The target was the bacterial recombination-associated protein RdgC.

Target sequence: MTKLLKGTITRTIFKPDKNPKNISDIRESLERFAFKKIDPMDIRDESTGWVDAIMSFDSKNYSSLMHDRFMIFALRTDKFSFSASQIRPHLEEAEHVFKIENNLDYIAAQQRKEIKEQVIKKLKMNSIPKVTITEVAWDMESNLVHLFSQSSQVVVRFTDIFEKTFEVNLETIELYDSMKQIKGTGRIEPVFGKIWSVQ

Starting nanobody, numbered sequentially along the chain like the target: DVQLQESGGGLVQAGGSLRLSCAASGSDIGSAGVGWWRQAPGKEREFVARIFLAGIIILADSVKGRFTISIDSAENTLALQMNRLKPEDTAVYYCFARRGQEYWGQGTQVTVSS

Modelled complex:
Amino acid sequence: MTKLLKGTITRTIFKPDKNPKNISDIRESLERFAFKKIDPMDIRDESTGWVDAIMSFDSKNYSSLMHDRFMIFALRTDKFSFSASQIRPHLEEAEHVFKIENNLDYIAAQQRKEIKEQVIKKLKMNSIPKVTITEVAWDMESNLVHLFSQSSQVVVRFTDIFEKTFEVNLETIELYDSMKQIKGTGRIEPVFGKIWSVQ
Amino acid sequence: DVQLQESGGGLVQAGGSLRLSCAASGSDIGSAGVGWWRQAPGKEREFVARIFLAGIIILADSVKGRFTISIDSAENTLALQMNRLKPEDTAVYYCFARRGQEYWGQGTQVTVSS
């Protein structure tokens, strides 16, 4: 039965086009694309990279990497997001100060853009980004990769960085769709090798 | 959006047992990566046990063979069975869940007397 457990665990399953390398090479590859915190002075609002599955701040040691036949690690994304209502008061103040200091009645479009960029940098320096961590389990026996998310943004970020990290191409496997087709009977039959692209 | 509440802590003599429970609200605990961490006075928080979303269970070396982690889906609770307790197991024990974001309980005190 597709619902053997209360709350089916949401995941997307991939098949890499190459067999996995040894654990030492995998660890080195993860370190090359390790998560790095966002520099508040950077114009980027988002950073994505690999972390240890237990220690979400650890992007170097991966003490929990290999367990039985599984390689377990995580994808971390830090993202700053500010609403218009968060920005507007600070932007209005900054524009007002700029006009007074430069004896101006009007602010040119390029100057307005630069002032907004400075306001956002200040907000980043005084804020904490949203941290999203998604568990990954790579079954080394079947060479199937389980990403524990179906969010399109997480899937896109994951596939991009995973293919770069391990120099492979990923193919999505849609076991859920096959189970959904028999859901009404209460019977479950896993369909291996059937491939369905959701991209 | 997930709220976690620990219970079951207390005072116990060395060699004894305790069972901690963590009740989850706002989400199905079985759909999250869940675990236990602990913090002794003056020390950094340390990992105790985890159930990954893949169903794999990992325990810290210091508690292997003595502690057991489990989920009760019917009660929507995470449990930690602690046997053969030692004075060095004395700590505040925190329930933890990860479902994209990380959620923590307020902690429950475990004190093991010699």
């Amino acid at each position: 039965m597709t619902k053997l457990l209360k709350g089916t665990i949401t995941r997307t399953i991939f098949k890499p086009d190459k067999n996995p390398k040894n654990i030492s090479d995998i660890r080195e590859s993860l370190e090359r694309f390790a998560f790095k915190k966002i520099d508040p002075m950077d114009i980027r609002d988002e950073s994505t990279g690999w972390v240890d599955a237990i220690m979400s701040f650890d992007s170097k040691n991966y003490s929990s990497l290999m367990h039985d036949r599984f390689m377990i690690f995580a994808l971390r994304t830090d993202k700053f997001s500010f609403s218009a209502s968060q920005i507007r008061p600070h932007l209005e103040e900054a524009e007002h100060v700029f006009k007074i200091e430069n004896n101006l009645d009007y602010i040119a479009a390029q100057q307005r853009k630069e002032i907004k960029e400075q306001v956002i940098k200040k907000l980043k320096m005084n804020s904490i980004p949203k941290v999203t961590i998604t568990e990954v389990a790579w079954d080394m026996e079947s060479n199937l990769v389980h990403l524990f998310s179906q969010s399109s943004q997480v899937v896109v970020r994951f596939t991009d960085i995973f293919e770069k990290t391990f120099e492979v191409n990923l193919e999505t496997i849609e076991l859920y769709d096959s189970m959904k087709q028999i859901k009404g009977t209460g019977r479950i039959e896993p369909v291996f090798g059937k491939i369905w692209s959701v991209q | 959006d997930v709220q976690l509440q620990e219970s079951g802590g207390g005072l116990v003599q060395a060699g004894g047992s305790l069972r901690l429970s963590c009740a989850a609200s706002g989400s199905d605990i079985g759909s999250a990566g869940v675990g236990w961490w602990r913090q002794a006075p003056g020390k950094e928080r340390e990992f105790v046990a985890r159930i990954f979303l893949a169903g794999i269970i990992i325990l810290a070396d210091s508690v292997k063979g003595r502690f057991t982690i489990s989920i009760d889906s019917a009660e929507n609770t995470l449990a930690l069975q602690m046997n053969r307790l030692k004075p060095e197991d004395t700590a505040v024990y925190y329930c933890f869940a990860r479902r994209g974001q990380e959620y923590w309980g307020q902690g429950t005190q475990v004190t093991v007397s010699s």

All structures and binding outcomes described here were predicted by computation, and none was measured.

The first step, I56V in the nanobody's CDR2, gave a large predicted gain over the starting design. Isoleucine had packed against the target's F70 and I72. Valine, one carbon smaller, kept those contacts and also met the target's H67, while the pose shifted and the backbone of binder A54 formed a hydrogen bond to target E135. The shorter side chain may have let the loop settle closer to the target's strands. This variant became the incumbent.

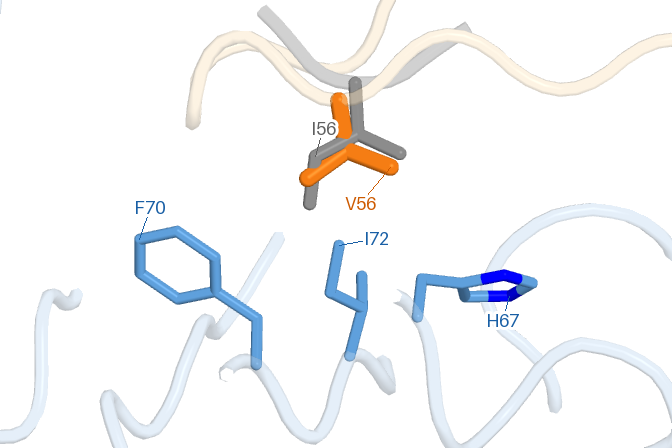
I56V with target H67, F70 and I72, showing the old side chain in gray, the new one in orange and target residues in blue. Dashes in these pictures mark polar contacts in a single prediction; the text counts only contacts that most of the models share.

D28T, in CDR1, ranked far worse than the incumbent and was dropped. The aspartate had only grazed target G7, and threonine made no consistent contact, although the pose moved. So slight a contact did not explain a loss of this size.

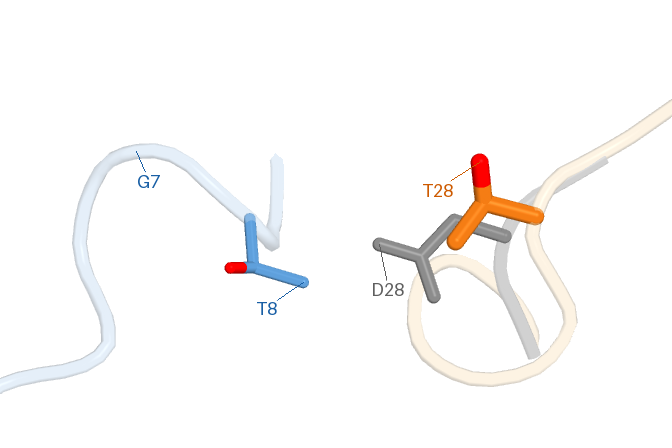
D28T with target G7 and T8.

With A54L in CDR2, the nanobody was expected to be a much weaker binder, so alanine stayed. Alanine had rested on target F148 and hydrogen-bonded to target E135 through its backbone. Leucine touched the target's F70, H146 and F148, but that bond disappeared, and binder L53 lost its own bond and packing with E135. Binder R98 picked up a salt bridge to E135 in the shifted pose. The extra bulk probably pushed the loop's backbone away from the glutamate.

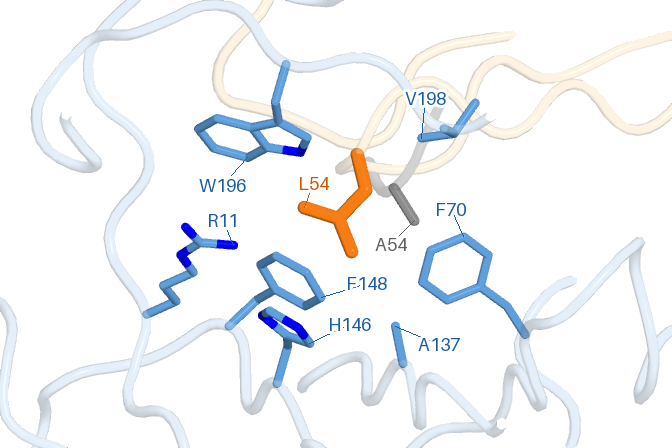
A54L with target residues including F70, H146 and F148.

The next step, F52Q in CDR2, brought a large predicted loss and was not kept. Phenylalanine had lain against the target's A53, I54, I72 and E135, with a backbone hydrogen bond to target R187. With glutamine, the complex could not be modelled with confidence. A flexible polar amide was presumably a poor substitute for a ring on this largely nonpolar patch.

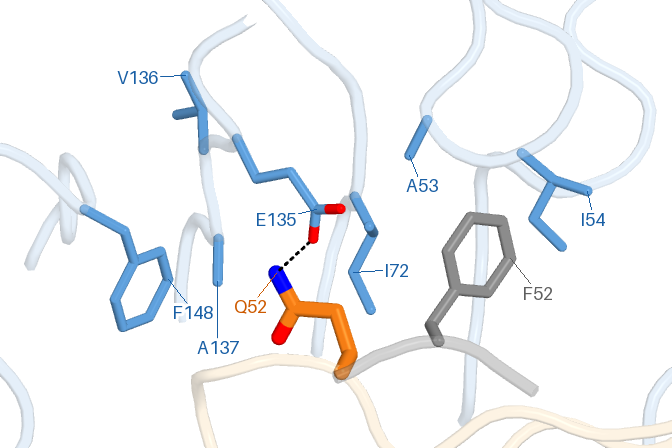
F52Q with target residues including A53, I54, I72 and E135.

G100S, in CDR3, ranked worse, leaving the incumbent in place. Both glycine and serine formed a backbone-to-backbone hydrogen bond with target I133, so the new side chain added no contact. The pose shifted, perhaps because serine allows fewer backbone conformations, but the contacts gave no clear cause.

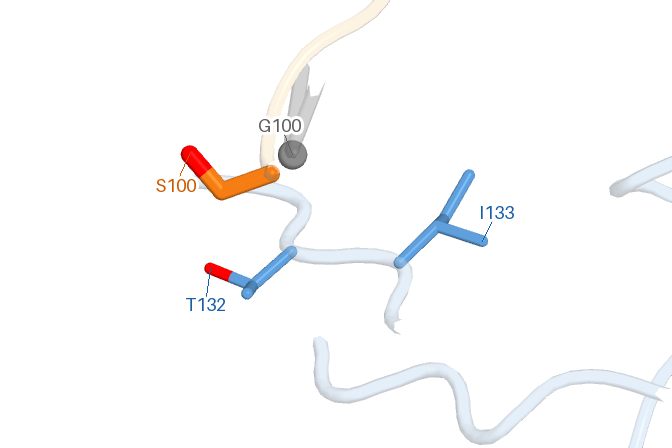
G100S with target T132 and I133.

The CDR1 edit A32S produced a large predicted loss and was discarded. Alanine had made a backbone hydrogen bond to target R187, whereas the serine variant had no reliable placement on the target. Serine has the same backbone groups, so that bond alone did not account for the result.

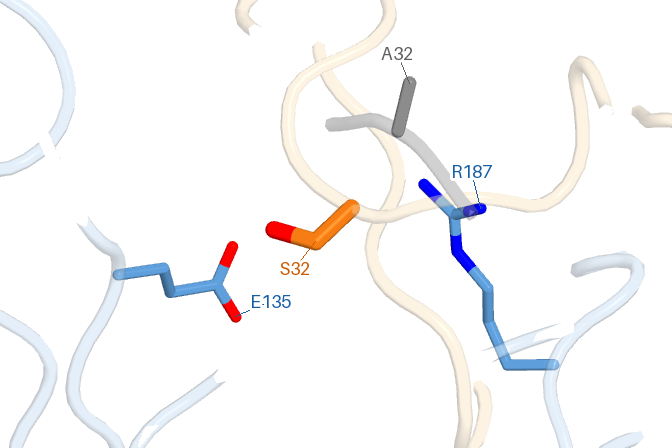
A32S, with the variant laid onto the earlier design's pose, beside target E135 and R187.

L53I, in CDR2, was expected to make a much weaker binder, and leucine was retained. Leucine had packed on the target's I9, E135 and F148, and its backbone had bonded to E135. Isoleucine preserved all of this except the I9 contact, but the pose shifted and binder A54 lost its bond to E135, which binder R98 now engaged in a salt bridge. The two side chains are isomers, so shape was the likely cause: isoleucine branches right beside the backbone, while leucine carries its bulk farther out.

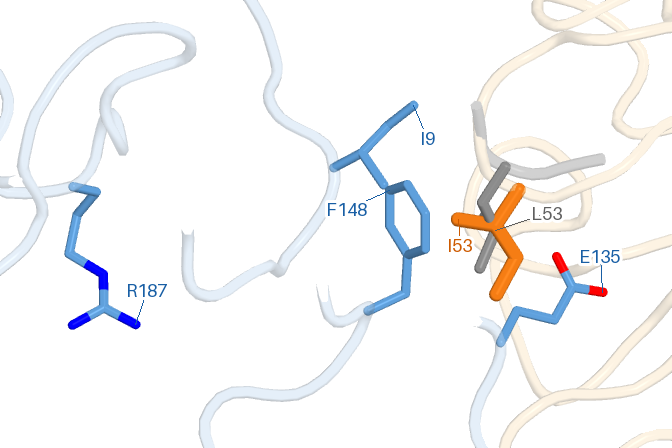
L53I with target I9, E135, F148 and R187.

A large predicted loss followed R98G in CDR3, and the incumbent stood. Arginine had hydrogen-bonded to the backbone of target A53 and packed along target I133. Glycine did neither, and as the pose changed, binder G100 lost its bond to I133 and framework W37 left target I54. Binder R99 and Q101 found new hydrogen bonds to the target's backbone, apparently too little to compensate. The long arginine seemed to anchor CDR3 between a target loop and strand.

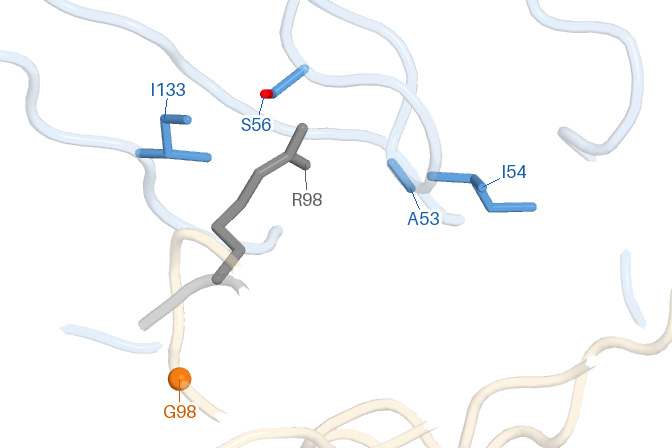
R98G with target A53, I54, S56 and I133.

F52L ranked worse than the incumbent and was set aside. Leucine kept phenylalanine's contacts with the target's I72 and E135, but not those with A53 and I54 or the backbone bond to R187. In the shifted pose, binder R50 and I58 moved onto target I54, while binder W37 left it and binder V56 left target F70. The milder loss than with glutamine suggested that nonpolar character mattered here, and that the ring was needed to cover the whole patch.

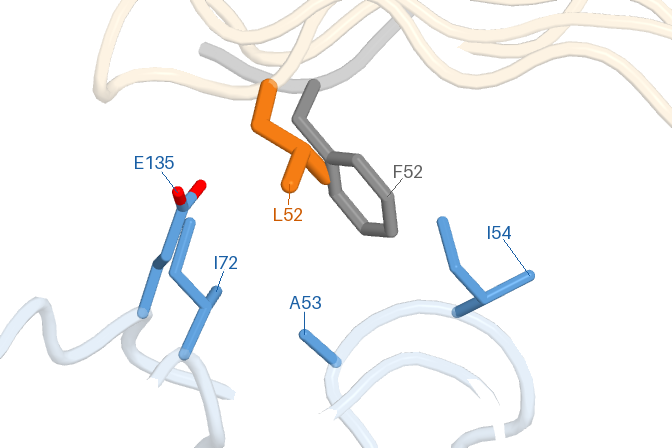
F52L with target A53, I54, I72 and E135.

I58Y, in CDR2, was expected to give a stronger binder and became the incumbent, carrying V56 with it. Isoleucine had touched only target H67, whereas tyrosine also reached the target's I54 and S64. The pose adjusted, and binder F52 traded its contact with target A53 for one with H67. A broad ring with a polar tip plausibly suited these loops, which mix nonpolar and polar side chains.

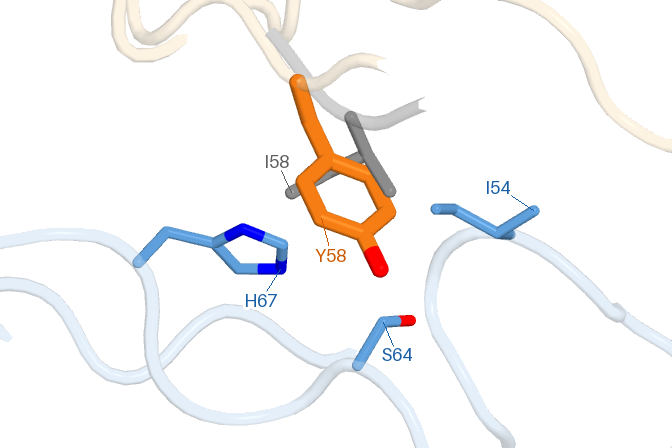
I58Y with target I54, S64 and H67.

For L53V the prediction was a large loss, so the incumbent was unchanged. Valine retained the contacts with the target's E135 and F148, including the backbone bond, but did not reach target I9. The pose moved, and binder A54 again lost its bond to E135. This echoed the isoleucine result and strengthened the inference that branching next to the backbone fitted poorly here.

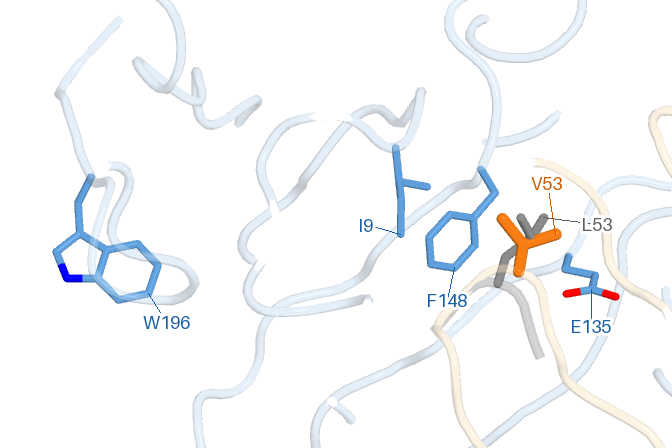
L53V with target I9, E135, F148 and W196.

G55A, in CDR2, ranked far worse and was rejected. Glycine had made no lasting contact with the target, yet adding a methyl group left the nanobody without a dependable pose. The contacts offered no explanation, but glycine can take backbone angles that strain other residues, and the loop may have needed them.

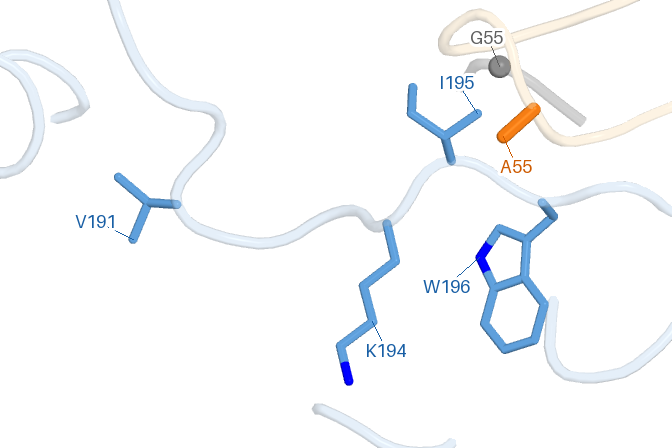
G55A with target V191, K194, I195 and W196.

The F52K variant was expected to be a much weaker binder and was not carried forward. In this incumbent, phenylalanine packed on the target's I54, H67, I72 and E135, while lysine yielded no trustworthy complex. Although lysine could in principle pair with E135, its charge was probably unwelcome among the isoleucines, in line with the glutamine result.

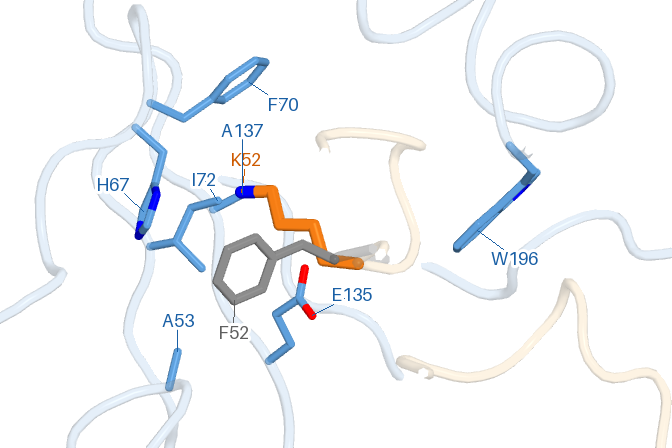
F52K, with the variant laid onto the earlier design's pose, beside target residues including H67, I72 and E135.

D28S resulted in a large predicted loss, and aspartate remained. It had just brushed target K6, while serine held no regular contact, and elsewhere binder L53 lost its packing on target I9. Serine and threonine both removed a negative charge near the target's lysine-rich N-terminus, so a longer-range attraction may have been involved, though no salt bridge was seen.

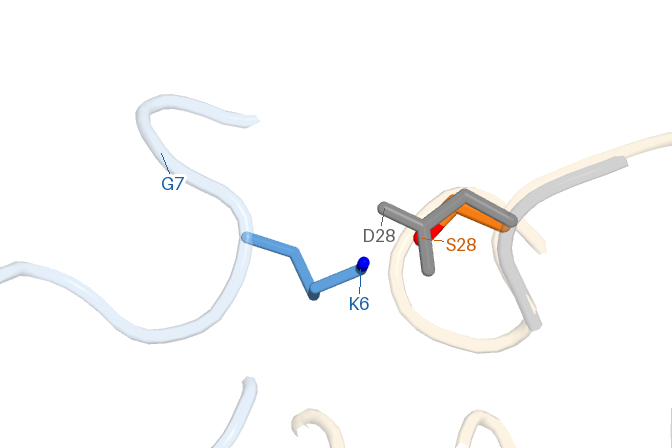
D28S with target K6 and G7.

L53F ranked worse, and the incumbent held. Phenylalanine stayed on target F148 and reached the target's F70, H146 and W196, but gave up leucine's contact with I9 and both the packing and the backbone bond with E135. The pose shifted: binder A32, F47 and I51 gained contacts, while binder W37 and F52 came off target I54. The new aromatic packing may have softened the loss compared with isoleucine and valine, but it did not seem to replace leucine's fit.

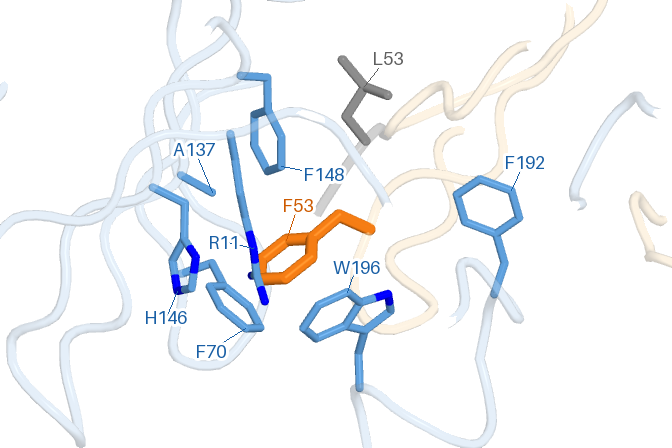
L53F with target residues including F70, H146, F148 and W196.

R50H, in CDR2, delivered a predicted gain and joined V56 and Y58 in a new incumbent. Arginine had formed a salt bridge with target E135 and a hydrogen bond to the backbone of target A53. Histidine gave up both and packed on target I54. Binder F52 regained its contact with A53, and binder R98 added a hydrogen bond to the backbone of I54. A compact ring may have left these neighbors more room, and the salt bridge appeared dispensable.

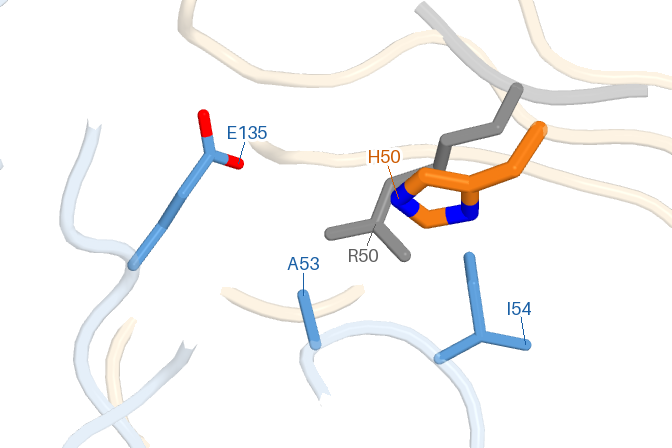
R50H with target A53, I54 and E135.

With G55S, the design was expected to be a much weaker binder, so glycine was kept. Glycine had lightly touched target K194, and serine made no stable contact. In the altered pose, binder I57 and Y58 gained hydrogen bonds to the target's H67 and S64 respectively, and binder L53 moved from target I9 to F70. Binder F52 lost the target's A53 and H67. As with alanine, a side chain here seemed to disturb how the loop was presented.

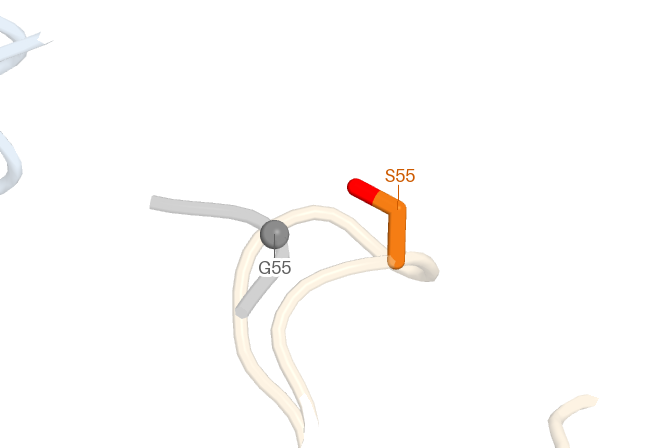
G55S, with the old binder laid onto the new pose and no target residue close enough to draw.

G55P ranked far worse than the incumbent and was dropped. Proline only skimmed the target's H67 and F70, and the pose moved. Binder S31 and G33 gained backbone hydrogen bonds to the target's T10 and E135 respectively, but binder W37, F52 and L53 lost the target's I54, H67 and I9 respectively. Proline restricts the backbone severely, so the result fitted the idea that this loop depended on glycine's freedom.

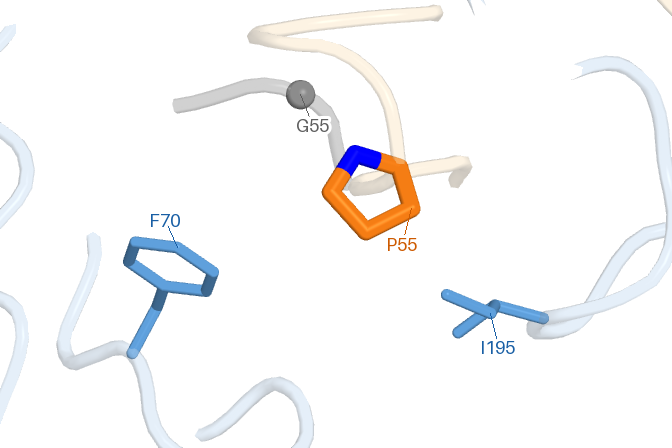
G55P, with the old binder laid onto the new pose, beside target F70 and I195.

The best design overall was R50H+I56V+I58Y, which ranked far better than the start and had a confidently predicted interface.

Its sequence: DVQLQESGGGLVQAGGSLRLSCAASGSDIGSAGVGWWRQAPGKEREFVAHIFLAGVIYLADSVKGRFTISIDSAENTLALQMNRLKPEDTAVYYCFARRGQEYWGQGTQVTVSS

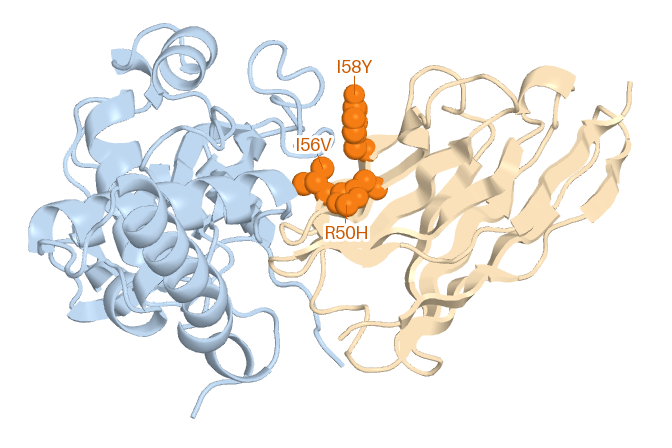
The final complex, with the target in pale blue, the binder in pale orange and the side chains that differ from the start as orange spheres.

The predictions favored a binder whose CDR2 fitted closely over the target's F70, I72, E135 and F148 and the nearby loops. At binder position 52 they preferred phenylalanine, spanning the target's A53, I54, H67, I72 and E135. Leucine at binder 53 reached target I9 and F148, and a small alanine at 54 allowed the backbones of both residues to bond to E135. Glycine was favored at binder 55, valine over isoleucine at 56, and rings facing target I54 at 50 and 58, namely histidine and tyrosine.

In CDR3, the predictions favored R98, bonded to the backbone of target A53 and I54, and G100, paired with the backbone of target I133. Other binder residues contributed contacts but were never edited: W37 and F47 on target I54, E102 on target S56 and I133, and I51 and I71 on target W196.

The predictions disfavored polar or charged side chains at binder 52, branching beside the backbone or a ring at 53, added bulk at 54, and every replacement tried at 55. They also favored leaving binder D28 and A32 alone, for reasons the contacts did not reveal. A salt bridge to target E135 was not required, and new contacts generally ranked worse when they came at the cost of the backbone bonds to E135 or the packing around target I54.